# Side-chain substitutions in a minibinder against acetyl xylan esterase

The starting design was an 83-residue minibinder that laid two helices and their connecting loop against an Actinomycetes acetyl xylan esterase, or possibly one domain of it. All structures and binding effects described here were predicted by computer, and none was measured.

Target: MSDAVIGKLADWIKEKNPEILELPEDLDIVETRTVTSLQFVEFLLYIEELRGSPIPADAMEIDSFRTLRSIADRHFAPTLATGE

Starting binder: HPFSPASKRMLARLRFLLSLFIGEGYRPDEVYRAFELVREEMRREIPPEEREDRRVIEGIIDLAIAGREGGWPEAMRLFRALV

In silico complex, binder last:
């Protein structure tokens, strides 16, 4: 699940920014300006499409979107209760 | 006045954009177009009968786009109260 999501997120960014050949999953895409602010809003919409549901307001904090890994872990992790 | 869940999501997107500009130093000219995209999404997702929610959201976007002194810090102050 996480690896497939990370791959899709990377592919979307590379499609918008063809000069990017490799996008490490731990790269801080905010600090490095990997995407523009307009691209970031479009990316958030794509993330919601991949999720099949809107991102909750309390999950919309910038640090959770800094890396593809944090996006996958924080916004695509199953919400299953522990203790199964 | 409690905001609807859709309104809260739009406000969170606005807070996110303001964080990019004020907190991370993104350039204003690209951020302005991002605010217009959020306005378009707000108009699609928030029913027109939620007039106060829409008015607040439109007002914050207008302040941010106008680029007036005080607009961006004021909008950030409002959104910190929501999170």
């Amino acid at each position: 699940m996480s690896d497939a999501v990370i791959g899709k997120l990377a592919d979307w960014i590379k499609e918008k920014n063809p000069e990017i050949l490799e996008l490490p999953e731990d790269l801080d895409i905010v600090e490095t300006r990997t995407v523009t602010s307009l691209q970031f809003v479009e990316f958030l919409l794509y993330i919601e499409e991949l999720r099949g549901s809107p991102i909750p307001a309390d999950a919309m904090e910038i640090d959770s979107f800094r890396t593809l890994r944090s996006i996958a872990d924080r916004h695509f992790a199953p919400t299953l209760a522990t203790g199964e | 006045h409690p905001f609807s869940p859709a309104s809260k999501r739009m406000l969170a997107r606005l807070r996110f954009l303001l964080s990019l500009f004020i907190g991370e130093g993104y350039r204003p000219d690209e951020v302005y177009r991002a605010f217009e995209l959020v306005r378009e999404e707000m108009r699609r997702e928030i029913p027109p009968e939620e007039r106060e929610d829409r008015r607040v959201i439109e007002g914050i976007i207008d302040l941010a786009i106008a680029g007036r002194e005080g607009g961006w810090p004021e909008a950030m102050r409002l959104f910190r109260a929501l999170v």

On binder helix 1, F16, L17 and L20 covered a hydrophobic patch including target F40, V41, L44, M60, I62 and F65. Salt bridges flanked it, joining R13 to target E48 and E24 to target R66. Loop residue Y26 lay against target R33 and S37, while helix 2 ran along target S37, L38, V41 and L45. Throughout, residues belong to the binder unless marked as the target's.

## 1. A34W

Next to the starting design, the A34W variant was predicted to bind far worse. This helix 2 alanine had rested against target S37, and with tryptophan no reliable binding arrangement emerged. A space suited to a methyl group probably could not hold an indole ring.

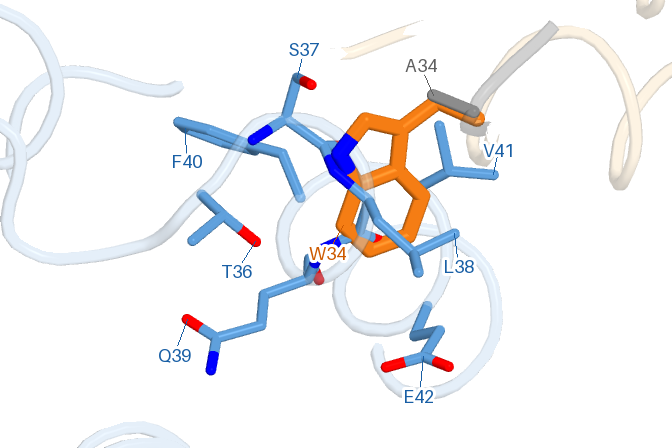
A34W laid onto the earlier pose, with the old side chain gray, the new one orange and target residues, including S37, L38 and V41, blue. These views use one predicted model apiece and draw its polar contacts as dashes; the description keeps to bonds found in a majority of the models.

## 2. Y26F

The modelled interface after Y26F was far more stable, and this variant became the current lead. Removing the hydroxyl cost a hydrogen bond to the backbone of target V30, but the ring stayed against target R33 and S37. Meanwhile, L17 reached target F40, L20 target V30 and L37 target E42, although A12 left target M60. Closer overall seating may have outweighed the lost bond.

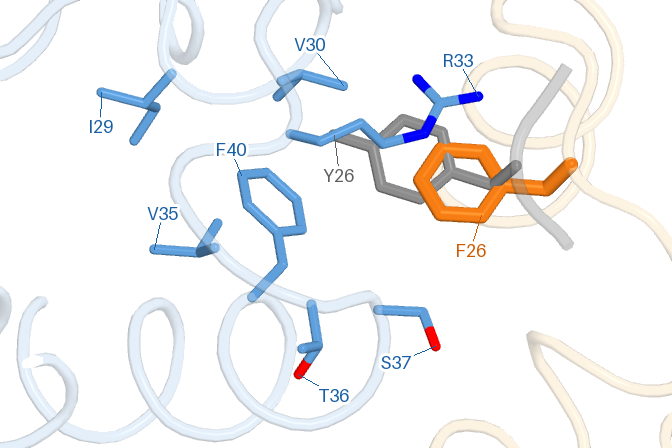
Y26F beside target V30, R33 and S37.

## 3. F21V

Consider F21V, which tended to worsen predicted binding. The helix 1 phenylalanine had touched target S37, whereas valine, probably too short, made no lasting contact. L17 also lost target F40, and L20 lost target V30.

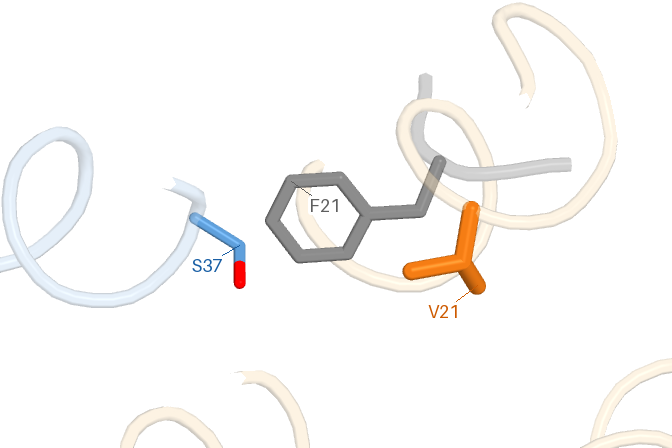
F21V beside target S37.

## 4. L17P

Compared with the current lead, L17P was expected to bind far worse. Leucine had covered target F40 and V41, and the proline variant could not be placed with confidence. Proline lacks the backbone hydrogen that a helix uses for bonding, so it likely distorted helix 1.

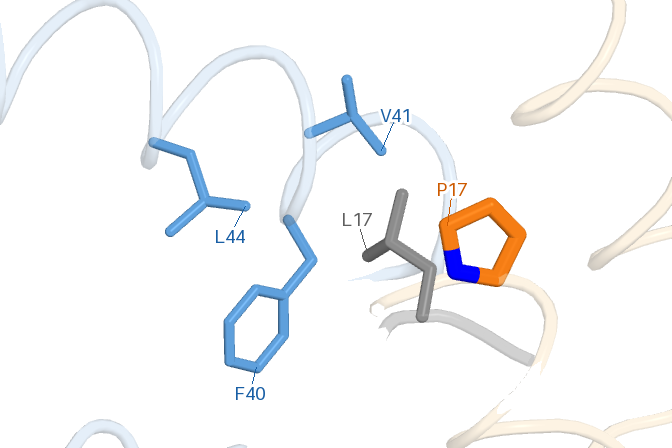
L17P with target F40, V41 and L44.

## 5. F26K

After F26K, the computed interface was much less stable. The loop's ring had lain against target R33 and S37, but lysine found no consistent partner. A flexible, charged chain was apparently a poor replacement for a flat packing surface.

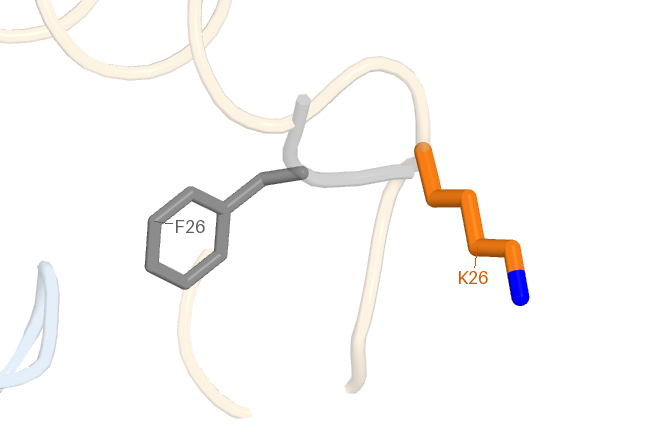
F26K, with the old binder laid onto the new pose and no target residue near enough to draw.

## 6. K8R

Take K8R, which left predicted binding about the same and was not kept. Lysine and arginine both merely grazed target A57, so exchanging one positive side chain for another at the rim presumably mattered little.

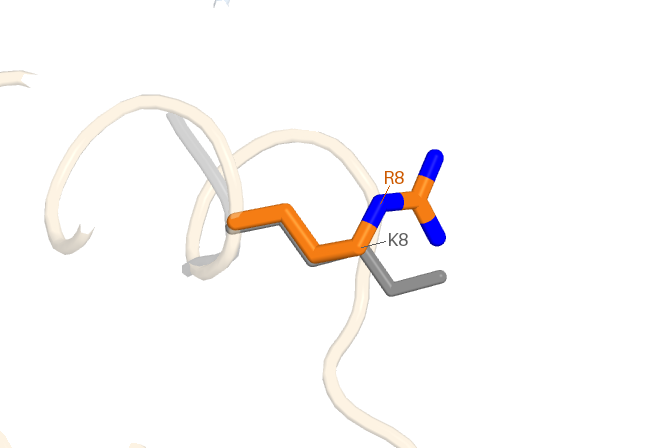
K8R, with no target residue close enough to show.

## 7. F16I

Against the current lead, F16I was predicted to bind far worse. Phenylalanine had contacted target F40, M60, E61, I62 and F65. Isoleucine gave up target E61 and I62, and neighbouring L17 lost target F40. A new hydrogen bond from R15 to the backbone of target M60 apparently could not offset the altered fit.

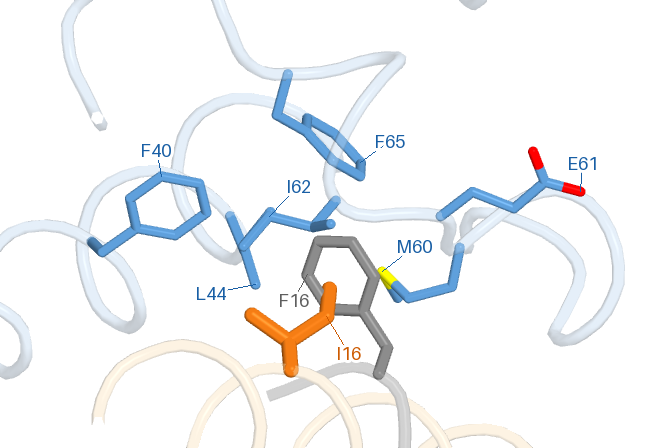
F16I among target F40, M60, I62 and F65.

## 8. V31L

The interface modelled with V31L was far less stable. On helix 2, valine and leucine alike only brushed target S37, while contacts elsewhere were both gained and lost. These changes did not clearly explain so large a drop.

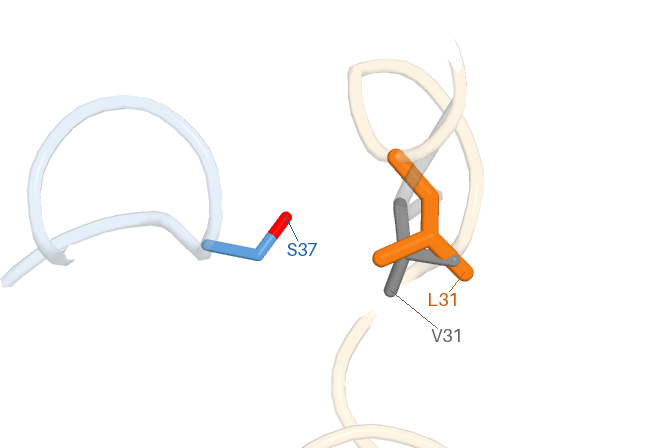
V31L near target S37.

## 9. E24W

Consider E24W, which sharply worsened predicted binding. At the end of helix 1, tryptophan kept the contact with target V30 and the backbone hydrogen bond to target R33, and added packing against target E31. Being neutral, however, it lost the salt bridge to target R66, which was probably worth more than the added surface.

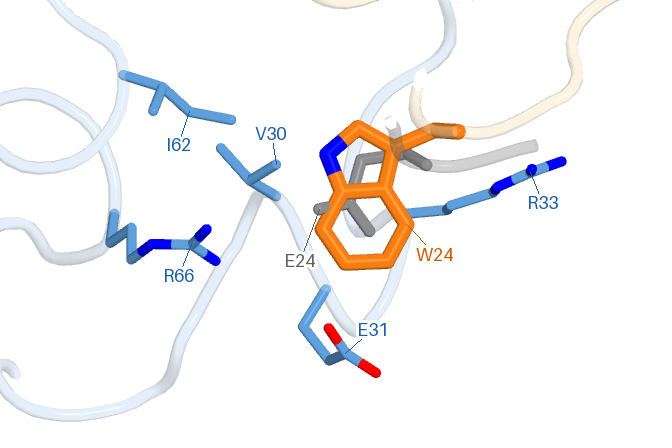
E24W with target V30, E31, R33 and R66.

## 10. L17Y

Relative to the current lead, L17Y was expected to bind worse. Tyrosine retained target V41 but traded target F40 for target L44, and binder R33 lost its contact with target L38. The rigid ring may have fitted this part of the patch less comfortably than leucine.

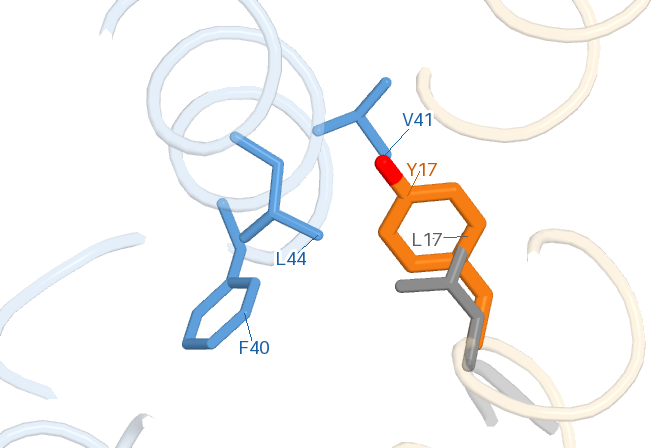
L17Y against target F40, V41 and L44.

## 11. F16V

With F16V, the predicted interface was more stable, and the substitution joined Y26F in the current lead. Valine kept target M60, I62 and F65 while releasing target F40 and E61. Further along helix 1, R9 gained target P56 and A57, and A12 regained target M60, although helix 2 lost some contacts.

A smaller side chain may have let helix 1 settle closer. Isoleucine, only one carbon larger than valine, had lost target I62 and fared far worse, suggesting that exact shape mattered more than hydrophobic bulk.

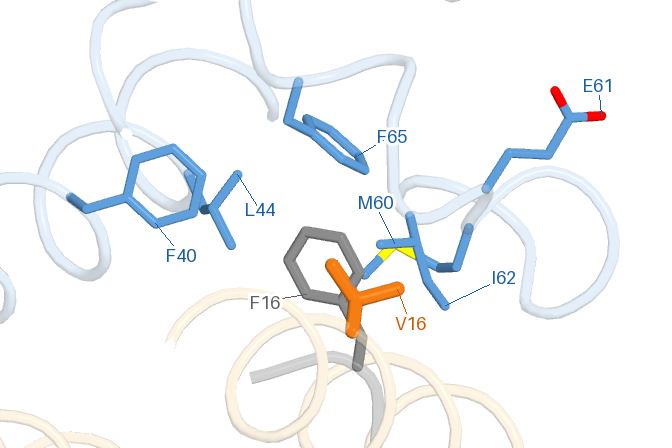
F16V among target F40, M60, I62 and F65.

## 12. L17R

Take L17R, which improved computed binding and was carried forward with F16V/Y26F. In the current lead, leucine had touched target F40, V41 and L44. Arginine preserved those contacts and added a hydrogen bond to the backbone of target V41. R13 also gained target L44 and L45, and V16 gained target F40, while R9 lost target P56 and A57.

Arginine's flexible carbon stem probably stood in for leucine while its tip supplied the polar bond. A charged residue can thus suit the edge of a hydrophobic patch.

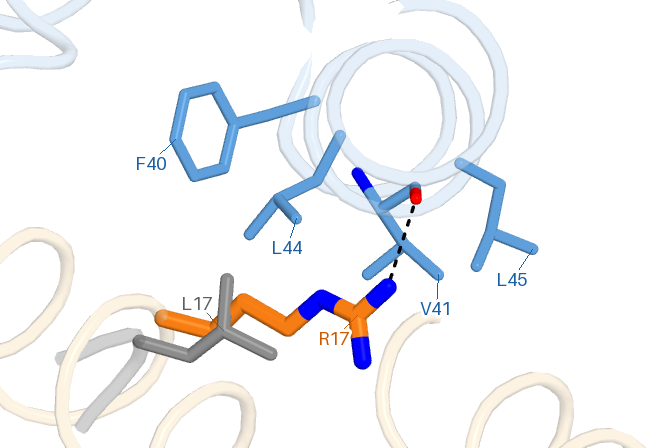
L17R with target F40, V41, L44 and L45.

## 13. R44I

Next to the current lead, R44I was predicted to bind far worse, with no dependable placement on the target. This arginine had only skimmed target L45, so direct contacts did not explain the result. It may instead have supported helix 2.

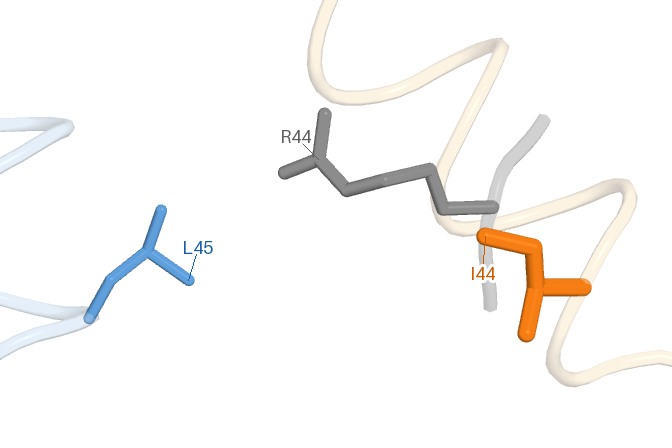
R44I near target L45.

## 14. E45M

The computed interface after E45M was much less stable. Glutamate had grazed target L45, and methionine held no steady contact. R13 lost target L45, R15 lost target I62 and R17 lost target F40, hinting that this helix 2 substitution indirectly unsettled helix 1.

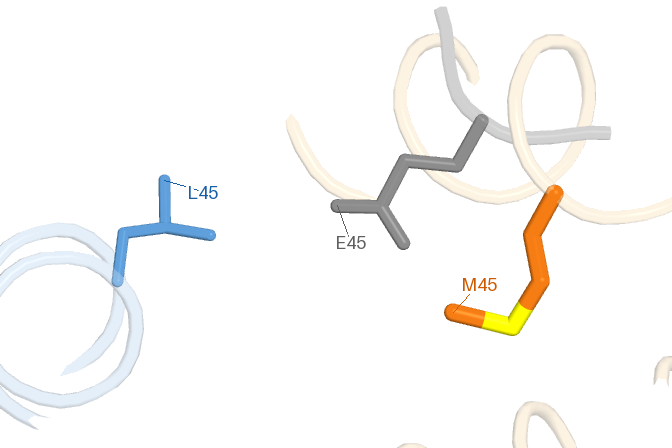
E45M near target L45.

## 15. R9W

Consider R9W, which greatly weakened predicted binding. Arginine had leaned on P54 in a target loop, and the tryptophan variant gave no trustworthy complex. A broad, rigid ring may have crowded a site that a flexible chain could follow.

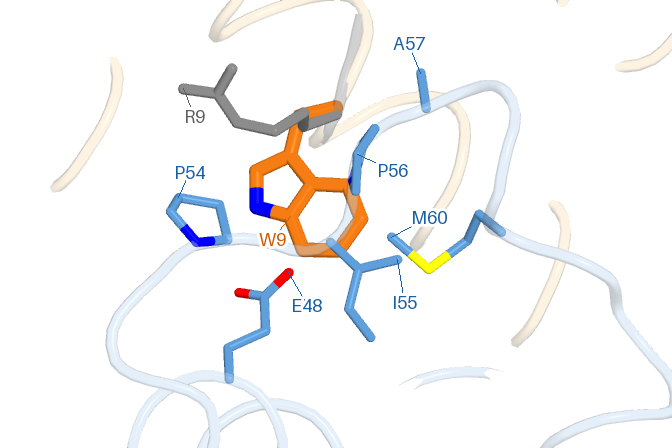
R9W laid onto the earlier pose, near target P54, P56 and A57.

## 16. L20Q

Set beside the current lead, L20Q was expected to bind far worse. Leucine had nestled among target V30, F40, I62 and R66, whereas glutamine left the binder's position uncertain. Burying a polar amide in this largely hydrophobic site was probably costly.

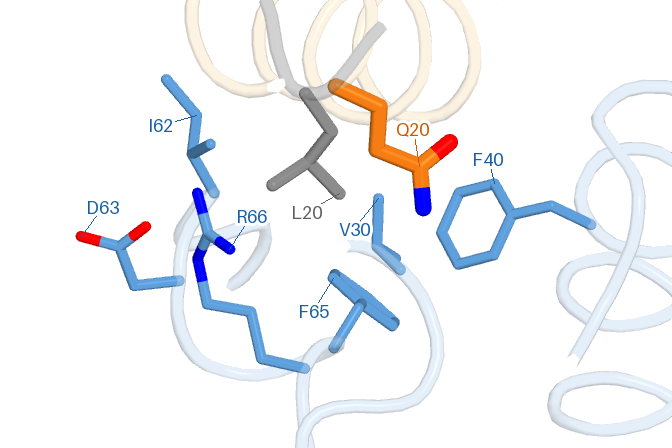
L20Q laid onto the earlier pose, among target V30, F40, I62 and R66.

## 17. F26G

The predicted interface after F26G was far less stable. Glycine removed the ring that had contacted target V30, R33 and S37, and no reliable arrangement remained. Together with F26K, this suggested that the ring anchored the loop, although glycine's flexibility may also have contributed.

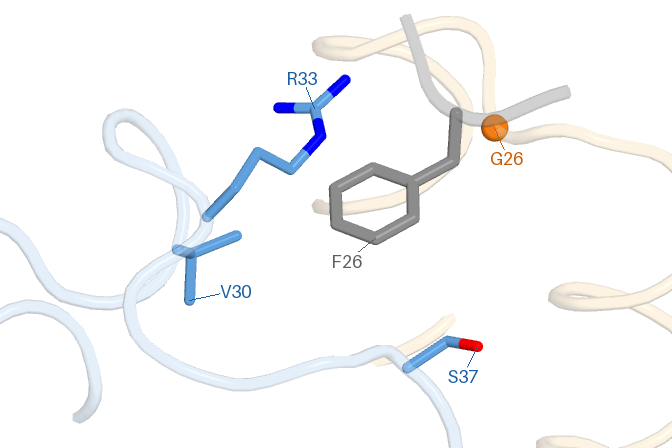
F26G laid onto the earlier pose, beside target V30, R33 and S37.

## 18. F21S

Take F21S, which severely worsened modelled binding. Phenylalanine had by now spanned target S37, F40 and V41, and the serine variant could not be confidently positioned. Like valine, serine probably lacked the reach, and it offered even less hydrophobic surface.

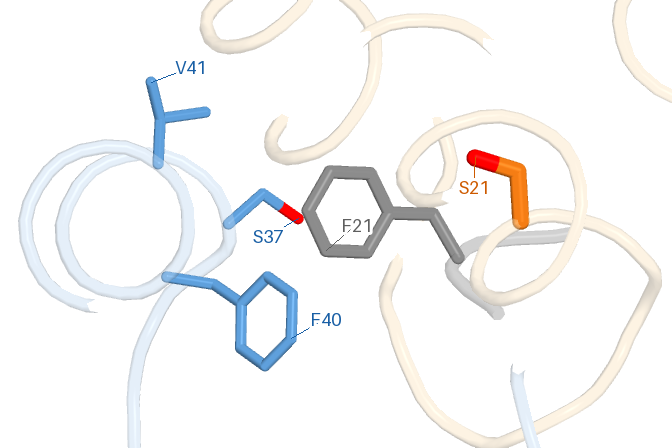
F21S with target S37, F40 and V41.

## 19. R13E

Compared with the current lead, R13E was predicted to bind far worse. Arginine had lain across target L44, L45 and M60 while pairing with target E48. Glutamate yielded no convincing complex, plausibly because it turned that attraction into repulsion.

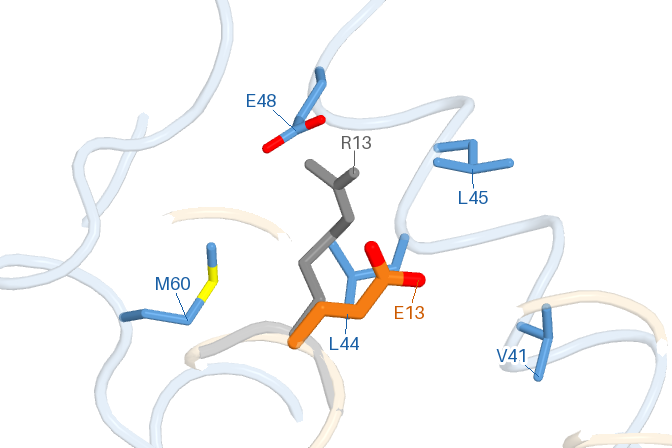
R13E laid onto the earlier pose, near target L44, L45, E48 and M60.

## What the target wants from a binder

The best design overall was variant 12, carrying F16V/L17R/Y26F. Its interface was confidently modelled, and it was predicted to bind far better than the start.

Final binder: HPFSPASKRMLARLRVRLSLFIGEGFRPDEVYRAFELVREEMRREIPPEEREDRRVIEGIIDLAIAGREGGWPEAMRLFRALV

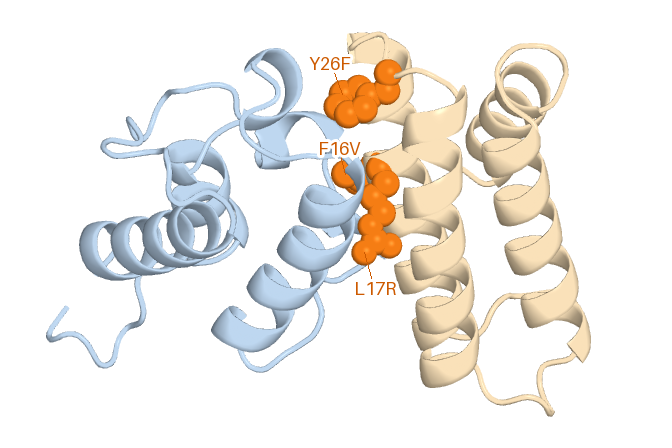
The final complex, with the target pale blue, the binder pale orange and the F16V/L17R/Y26F side chains as orange spheres.

The predictions favored a closely fitted hydrophobic centre: compact valine at binder position 16 against target M60, I62 and F65, with L20 and F21 around target F40. At position 17 they preferred arginine, which combined packing with a hydrogen bond to the target backbone. In the loop, they favored an aromatic ring without a hydroxyl at position 26. On either side, they favored complementary charges, with R13 facing target E48 and E24 facing target R66.

The predictions argued against proline within helix 1, tryptophan at positions 9 and 34, isoleucine at 16, tyrosine at 17, a polar amide at 20, and removing either salt bridge or the rings at 21 and 26. They also favored keeping V31, R44 and E45 on helix 2, where slight contact with the target did not mean that a residue was free to change.